# A nanobody at the helices and strands of a TusA family protein

One glutamate stands out on this sulfurtransferase TusA family protein from Emcibacteraceae. It sits on a strand, where it meets our starting nanobody with both its charged side chain and its backbone.

Target sequence: MSEEKRKIRELDVSGHKCPIPVLRLRKMLEISAPSSYIRVRATDEMTLLDIPHFCHQAGHALEQQTEESGFYIYLVRKSAKQNKSG

Starting nanobody: QVQLQESGGGLVQAGGSLRLSCAASGSTSSIRVTGWYRQAPGKQRELLASILRSGSTYYADSVKDRFTISRDNAKNTVYLQINSLKPEDTAVYYCNSVASSSSGRLGSYWGQGTQVTVSS

A model of the two together, with the target as the first chain:
Amino acid sequence: MSEEKRKIRELDVSGHKCPIPVLRLRKMLEISAPSSYIRVRATDEMTLLDIPHFCHQAGHALEQQTEESGFYIYLVRKSAKQNKSG
Amino acid sequence: QVQLQESGGGLVQAGGSLRLSCAASGSTSSIRVTGWYRQAPGKQRELLASILRSGSTYYADSVKDRFTISRDNAKNTVYLQINSLKPEDTAVYYCNSVASSSSGRLGSYWGQGTQVTVSS
């Protein structure tokens, strides 16, 4: 498969409200490899601030933030550094 | 494109109050959410409060009893009322708005900040 160079995990938190989307993103990142990608799909408008703020605080990159068809889409790359608890 | 300008900061004694303003100009109808943040020297930026296009609000637990966010749509201005101020509230306060563009991307726009200094 030509897609083995970049693997993006999908996280669908549509229908959930603050704080659930950020909590689920954090949980998935805890089990993710350094520098790996997560694409988050959300509907709660609060995620427009919550997710970028979480990424900044935690040192993860928010590489894209878009809206399409009533969804907010975030492309998050986990920090290259291992988390302390892992 | 959106431009934000904060105002209303200054020097105030502990226990005092200030009202900060975040005036928006440009494509203000594209704004989806506005948040207030602060950053003290040597500390990470902290999200304090936000107001959605719907009018729903959020507050950080550390400030929810003392801070109130509100919006005047006629003036394209978001306010942060900050009461019962403590020396620990000393920081530069910033507003940030997330706005849509025609390409479907969401842009983040920051003001230059307003200094709040609380003396004991």

Numbering runs sequentially along each chain, without an antibody scheme. All structures and effects here come from computation, and none is measured.

That glutamate is the target's E67. It forms a salt bridge with the binder's R32 and a backbone hydrogen bond with the binder's G104, while the binder's L106 lies along the same strand. Nearby, a helical part of the target presents M46, L48 and L49 to the CDR loops, and the nanobody's framework rests against the target's H53, H56 and Q57. Each mutant is built on the best design so far and compared with it.

## The helical patch and the neighboring strand

If we introduce G to W at position 35, in CDR1, we see looser predicted binding. The glycine only grazes the target's L49, and tryptophan settles against it. But the binder's V33, Y37 and S50 lose their contacts with the target's L49, H53 and M46, respectively. The large ring seems to prop the surfaces apart.

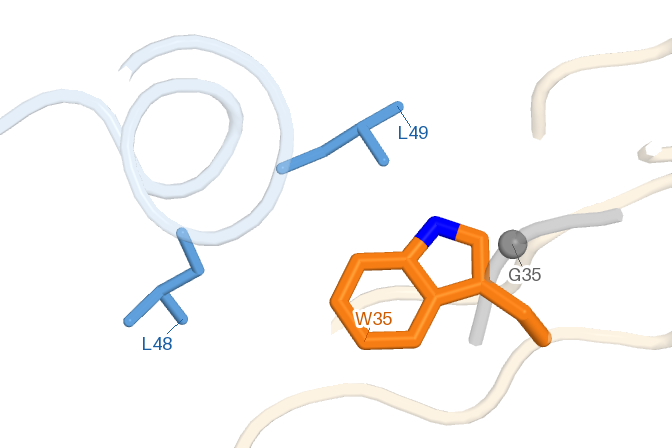
G to W at position 35 near the target's L48 and L49, with the old side chain gray, the new one orange and target residues blue. The close-ups each come from a single predicted structure, whose polar contacts are dashed; the discussion ignores those that don't recur across predictions.

The next substitution is S to Y at position 100, in CDR3, and the modelled hold is much looser. Serine hardly reaches the target's E67, whereas tyrosine covers Q65, T66 and E67. Meanwhile, the binder's G104 and L106 both lose their backbone hydrogen bonds to that strand. Tyrosine probably competes for space that its own loop was using.

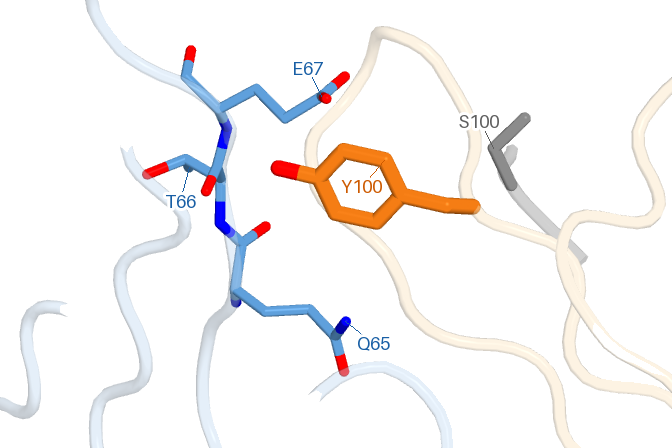
S to Y at position 100 beside the target's Q65, T66 and E67, with the old binder laid onto the new pose.

With L to V at position 52, in CDR2, the mutant is likely on par with the best design so far. Both side chains rest against the target's E45 and M46, so a shorter hydrophobic group appears sufficient. Leucine stays.

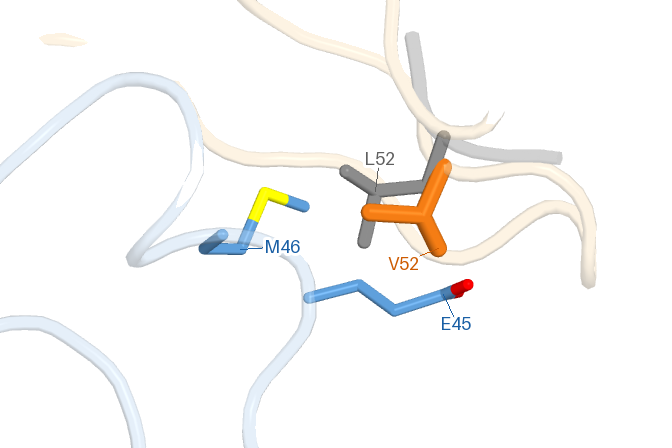
L to V at position 52, next to the target's E45 and M46.

If we put in R to S at position 32, in CDR1, we can expect looser binding. Arginine leans on the target's L48 and pairs its positive tip with E67. Serine has neither the reach nor the charge, and only brushes E45 and L48. Losing both roles plausibly explains the drop.

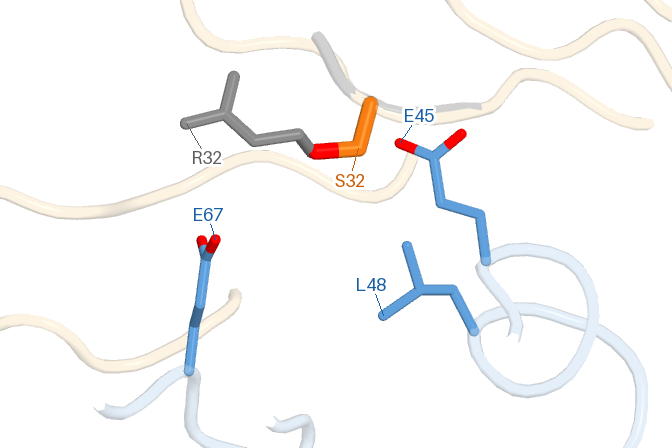
R to S at position 32, with the target's E45, L48 and E67.

Changing G to D at position 104, in CDR3, loosens the computed hold. The backbone hydrogen bond to the target's E67 survives, but the new carboxylate sits close to the target's E68, which is also negative. That repulsion may outweigh the contacts gained by the binder's L47 with the target's H53 and by its L106 with the target's Y72.

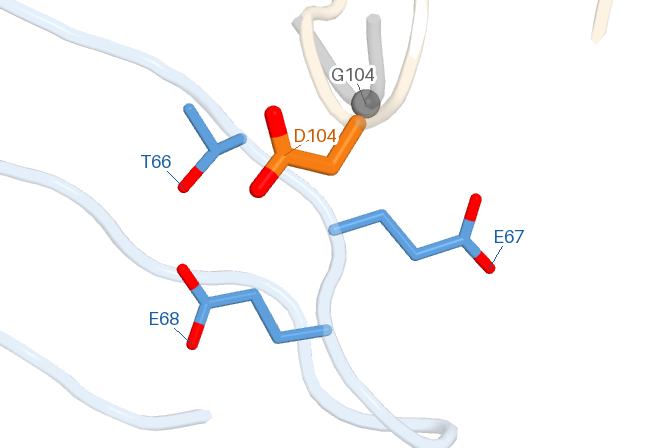
G to D at position 104, beside the target's T66, E67 and E68.

## Around the target's L48 and L49

V to Y at position 98, in CDR3, gives a mutant predicted to bind far more loosely. Valine sits against the target's L48, but tyrosine meets Q65 instead, and the whole pose shifts. Some new contacts form, while the binder's V33, Y37 and S50 come away from the target's L48, H53 and M46. The ring is probably too big for the space valine fills.

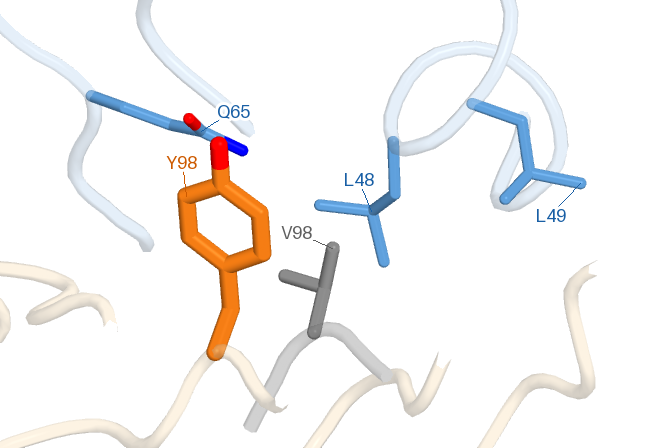
V to Y at position 98, with the target's L48, L49 and Q65.

If we try S to Y at position 50, in CDR2, the model gives us looser binding. Serine touches the target's M46, and tyrosine adds L49. In exchange, the binder's Y58 leaves the target's C18 and its V98 leaves the target's L48. Added bulk here seems to unseat other parts of the interface.

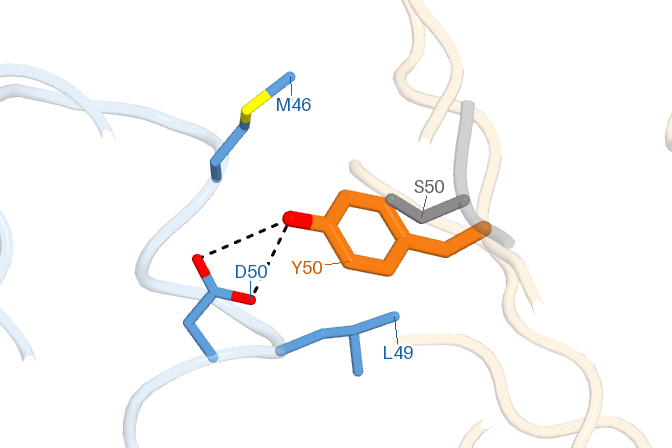
S to Y at position 50, near the target's M46, L49 and D50.

Next comes V to F at position 33, in CDR1, where the predicted hold is looser. Valine spans the target's L48 and L49, but phenylalanine keeps only L48. The binder's S54 gains a hydrogen bond to the target's E45, yet contacts with the target's H53, M46 and C18 disappear. A compact side chain apparently fits the leucine pair better.

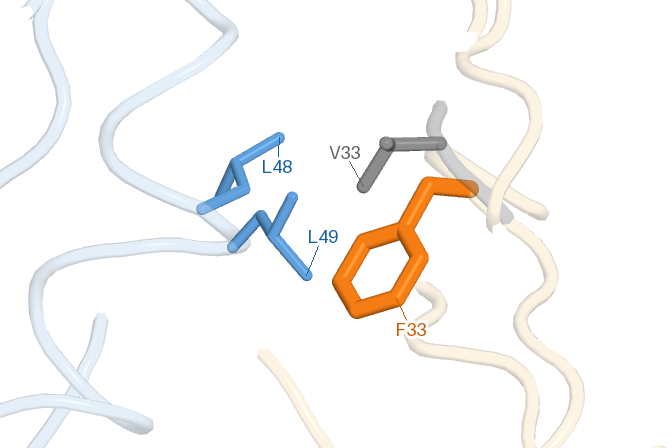
V to F at position 33, by the target's L48 and L49.

## CDR3 and the rim of the site

With R to L at position 105, in CDR3, the mutant is likely tighter than the best design so far. Arginine skims the target's Q64, Q65 and T66 without settling, while leucine rests against T66. Threonine has a methyl group to offer, which may suit a nonpolar partner better than a long, flexible, charged one. We carry L105 forward.

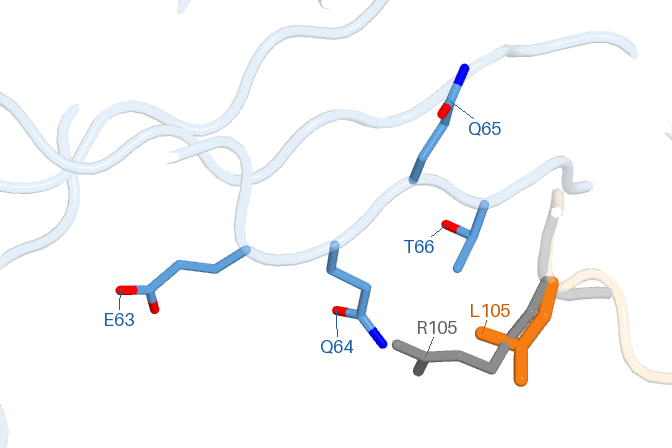
R to L at position 105, along the target's E63, Q64, Q65 and T66.

If we introduce N to I at position 96, at the base of CDR3, we see looser modelled binding. Isoleucine turns asparagine's faint touch on the target's L49 into a firm contact. The binder's Q44 and S100 also gain hydrogen bonds, to the target's Q57 and E67. These contacts do not explain the decline.

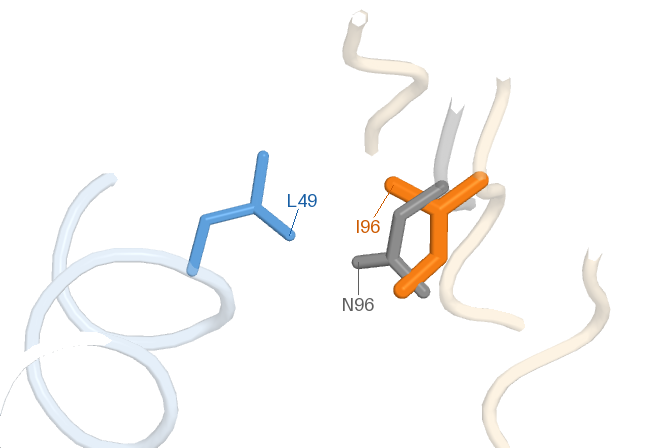
N to I at position 96, near the target's L49.

Changing Y to F at position 58, in CDR2, leaves the predicted hold about where it was. Either ring lies against the target's M46, which suggests that the tyrosine hydroxyl contributes little. The substitution is not kept.

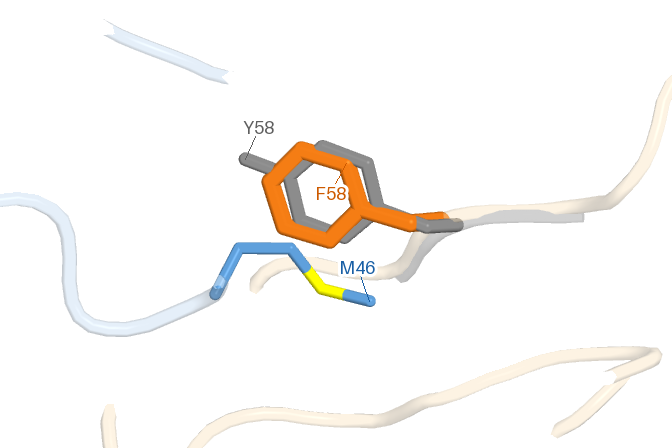
Y to F at position 58, next to the target's M46.

L to G at position 106, in CDR3, yields a mutant expected to bind much more loosely. Leucine covers the target's Q65, T66 and E67 and makes a backbone hydrogen bond to Q65. Glycine keeps no lasting contact, and the bond between the binder's G104 and the target's E67 goes too. The side chain seems to anchor this stretch of the loop, and glycine's flexibility may add to the loss.

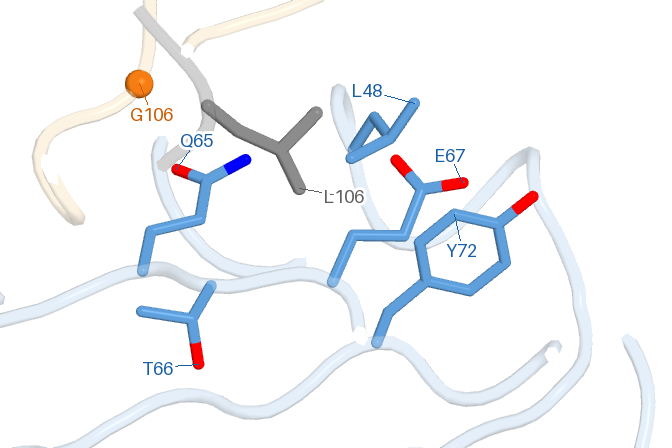
L to G at position 106, with the target's L48, Q65, T66, E67 and Y72.

If we combine Y to I at position 58, S to Y at position 100 and L to F at position 105, predicted binding is far looser. The old residues met the target's M46, E67 (lightly) and T66, but the mutant cannot be placed reliably, so there are no new contacts to read. The binder's Y100 is a suspect, having fared badly alone, though the other substitutions may also contribute.

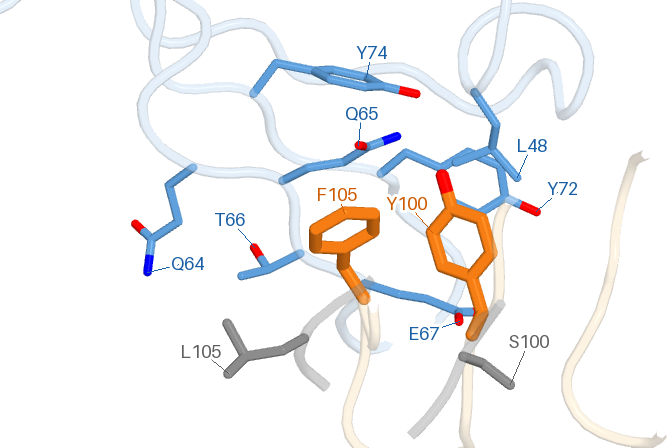
L to F at position 105 and S to Y at position 100 near the target's Q65, T66, E67 and Y72, with the mutant laid onto the earlier design's pose.

## The target's strands and M46

Substituting L to F at position 106 tightens the computed hold. Phenylalanine still covers the target's Q65, T66 and E67, and also reaches L48 and Y72. The backbone hydrogen bond to Q65 drops out and the binder's S50 eases off the target's M46, while its R32 gains contact with the target's E45. The broad ring probably helps by bridging the helix and strands. F106 joins the best design so far.

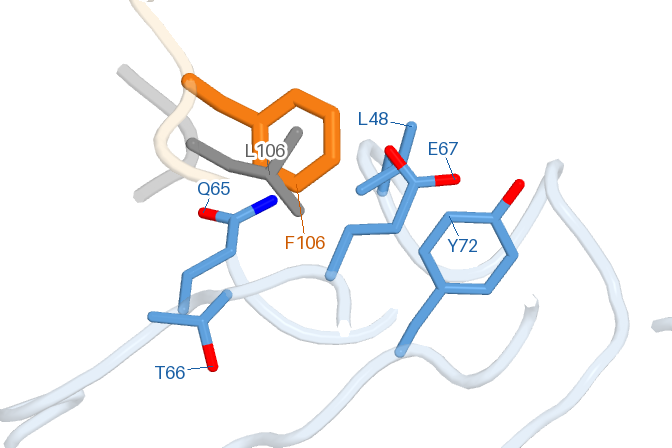
L to F at position 106, among the target's L48, Q65, T66, E67 and Y72.

With S to L at position 50, the mutant is likely far looser than the best design so far. Serine now only grazes the target's M46 and L49, and leucine presses against both. The binder's CDR3 gains contacts with the target's Q65 and T66, while its R32 loses the target's E45. That hardly accounts for so large a drop, but both leucine and tyrosine suggest limited room here.

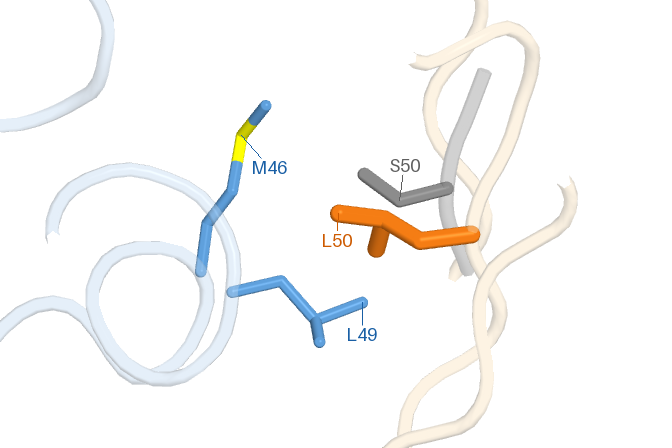
S to L at position 50, beside the target's M46 and L49.

If we introduce Y to D at position 58, S to L at position 101 and S to P at position 102, we see tighter predicted binding. Aspartate keeps tyrosine's contact with the target's M46, gives up C18 and sits near the like charge of the target's D50. The binder's positions 101 and 102 make no persistent target contact before or after. Proline might stiffen CDR3, but the contacts do not explain the gain, and no single substitution can take the credit. All three are carried forward.

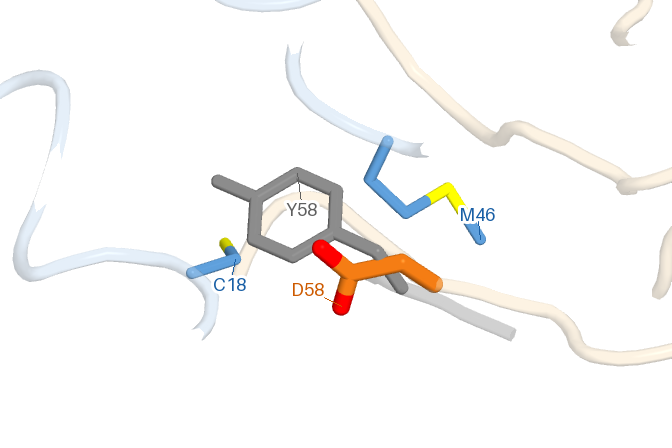
Y to D at position 58, near the target's C18 and M46.

Changing F to N at position 106 makes the modelled hold much looser. Asparagine trades the ring's broad contact, from the target's L48 across to Y72, for a hydrogen bond to E67. As with glycine here, the binder's G104 loses its backbone bond to that glutamate. A small polar group seems a poor replacement for a large hydrophobic one.

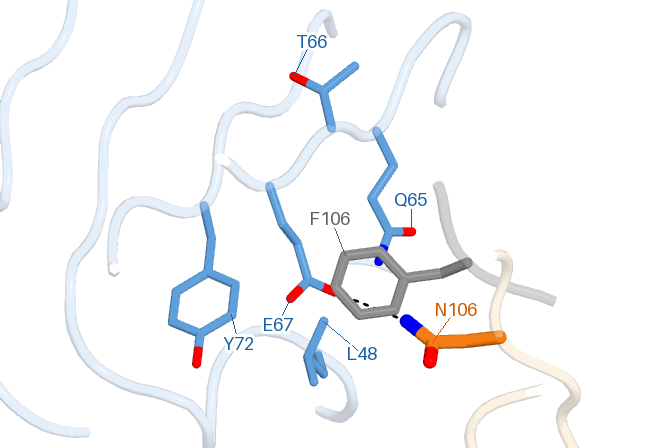
F to N at position 106, with the target's L48, Q65, T66, E67 and Y72.

Together, G to D at position 35, L to I at position 52 and N to D at position 96 give a mutant expected to bind far more loosely. No dependable pose emerges. The binder's L52 had rested on the target's E45 and M46, and its G35 and N96 had both grazed the target's L49. Placing negative charges beside that leucine could be costly, but the substitutions cannot be judged separately.

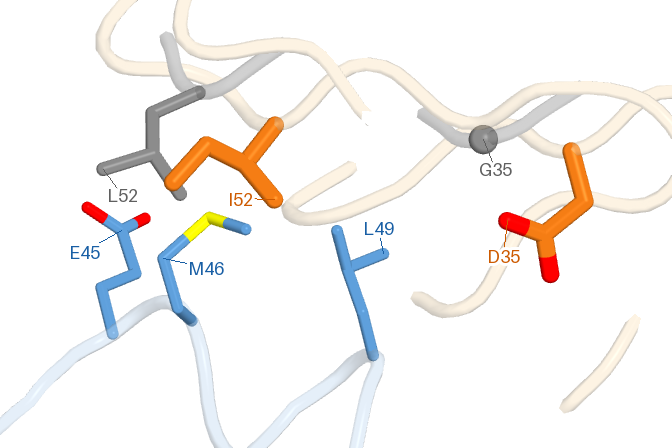
L to I at position 52 and G to D at position 35, near the target's E45, M46 and L49.

## What this target wants

The best design overall is the mutant carrying D58, L101, P102, L105 and F106. It is predicted to bind far more tightly than the starting nanobody, with a confidently modelled interface.

Final sequence: QVQLQESGGGLVQAGGSLRLSCAASGSTSSIRVTGWYRQAPGKQRELLASILRSGSTDYADSVKDRFTISRDNAKNTVYLQINSLKPEDTAVYYCNSVASLPSGLFGSYWGQGTQVTVSS

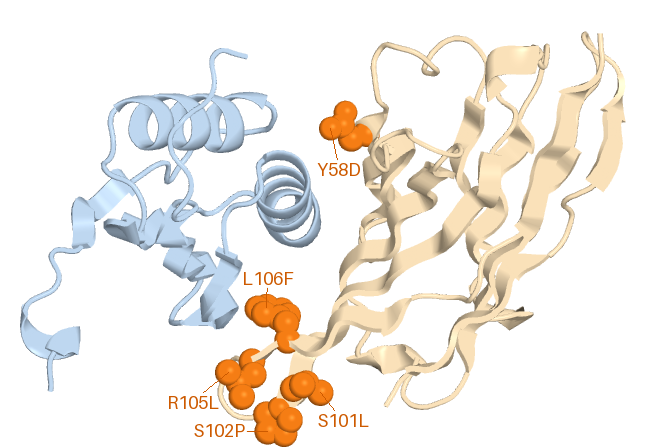
The whole final complex, with the target pale blue, the binder pale orange and the side chains that differ from the start as orange spheres.

Along the target's strands, the predictions favor a large hydrophobic side chain at binder position 106, with phenylalanine the best of those tried. Next to it, they prefer leucine to arginine at 105 and glycine to aspartate at 104, where the backbone bonds to the target's E67. They also favor the long, positive arginine at binder position 32, which in the final design forms salt bridges with the target's E45 and E67, leans on L48 and hydrogen bonds to Y72.

Over the helical patch, the predictions favor compact binder residues: valine at 33 and 98, glycine at 35, serine at 50 and asparagine at 96. Against the target's M46, leucine or valine serves at position 52, and position 58 does not appear to need a ring. The binder's Y37, Q44, R45 and L47 complete the interface at the target's H53 and Q57, though no substitution tests them.

The predictions argue against aromatic bulk at binder positions 33, 35, 50, 98 and 100, a negative charge at 104, and glycine or a small polar residue at 106. On this surface, a larger side chain often gains a contact of its own while costing the binder others elsewhere.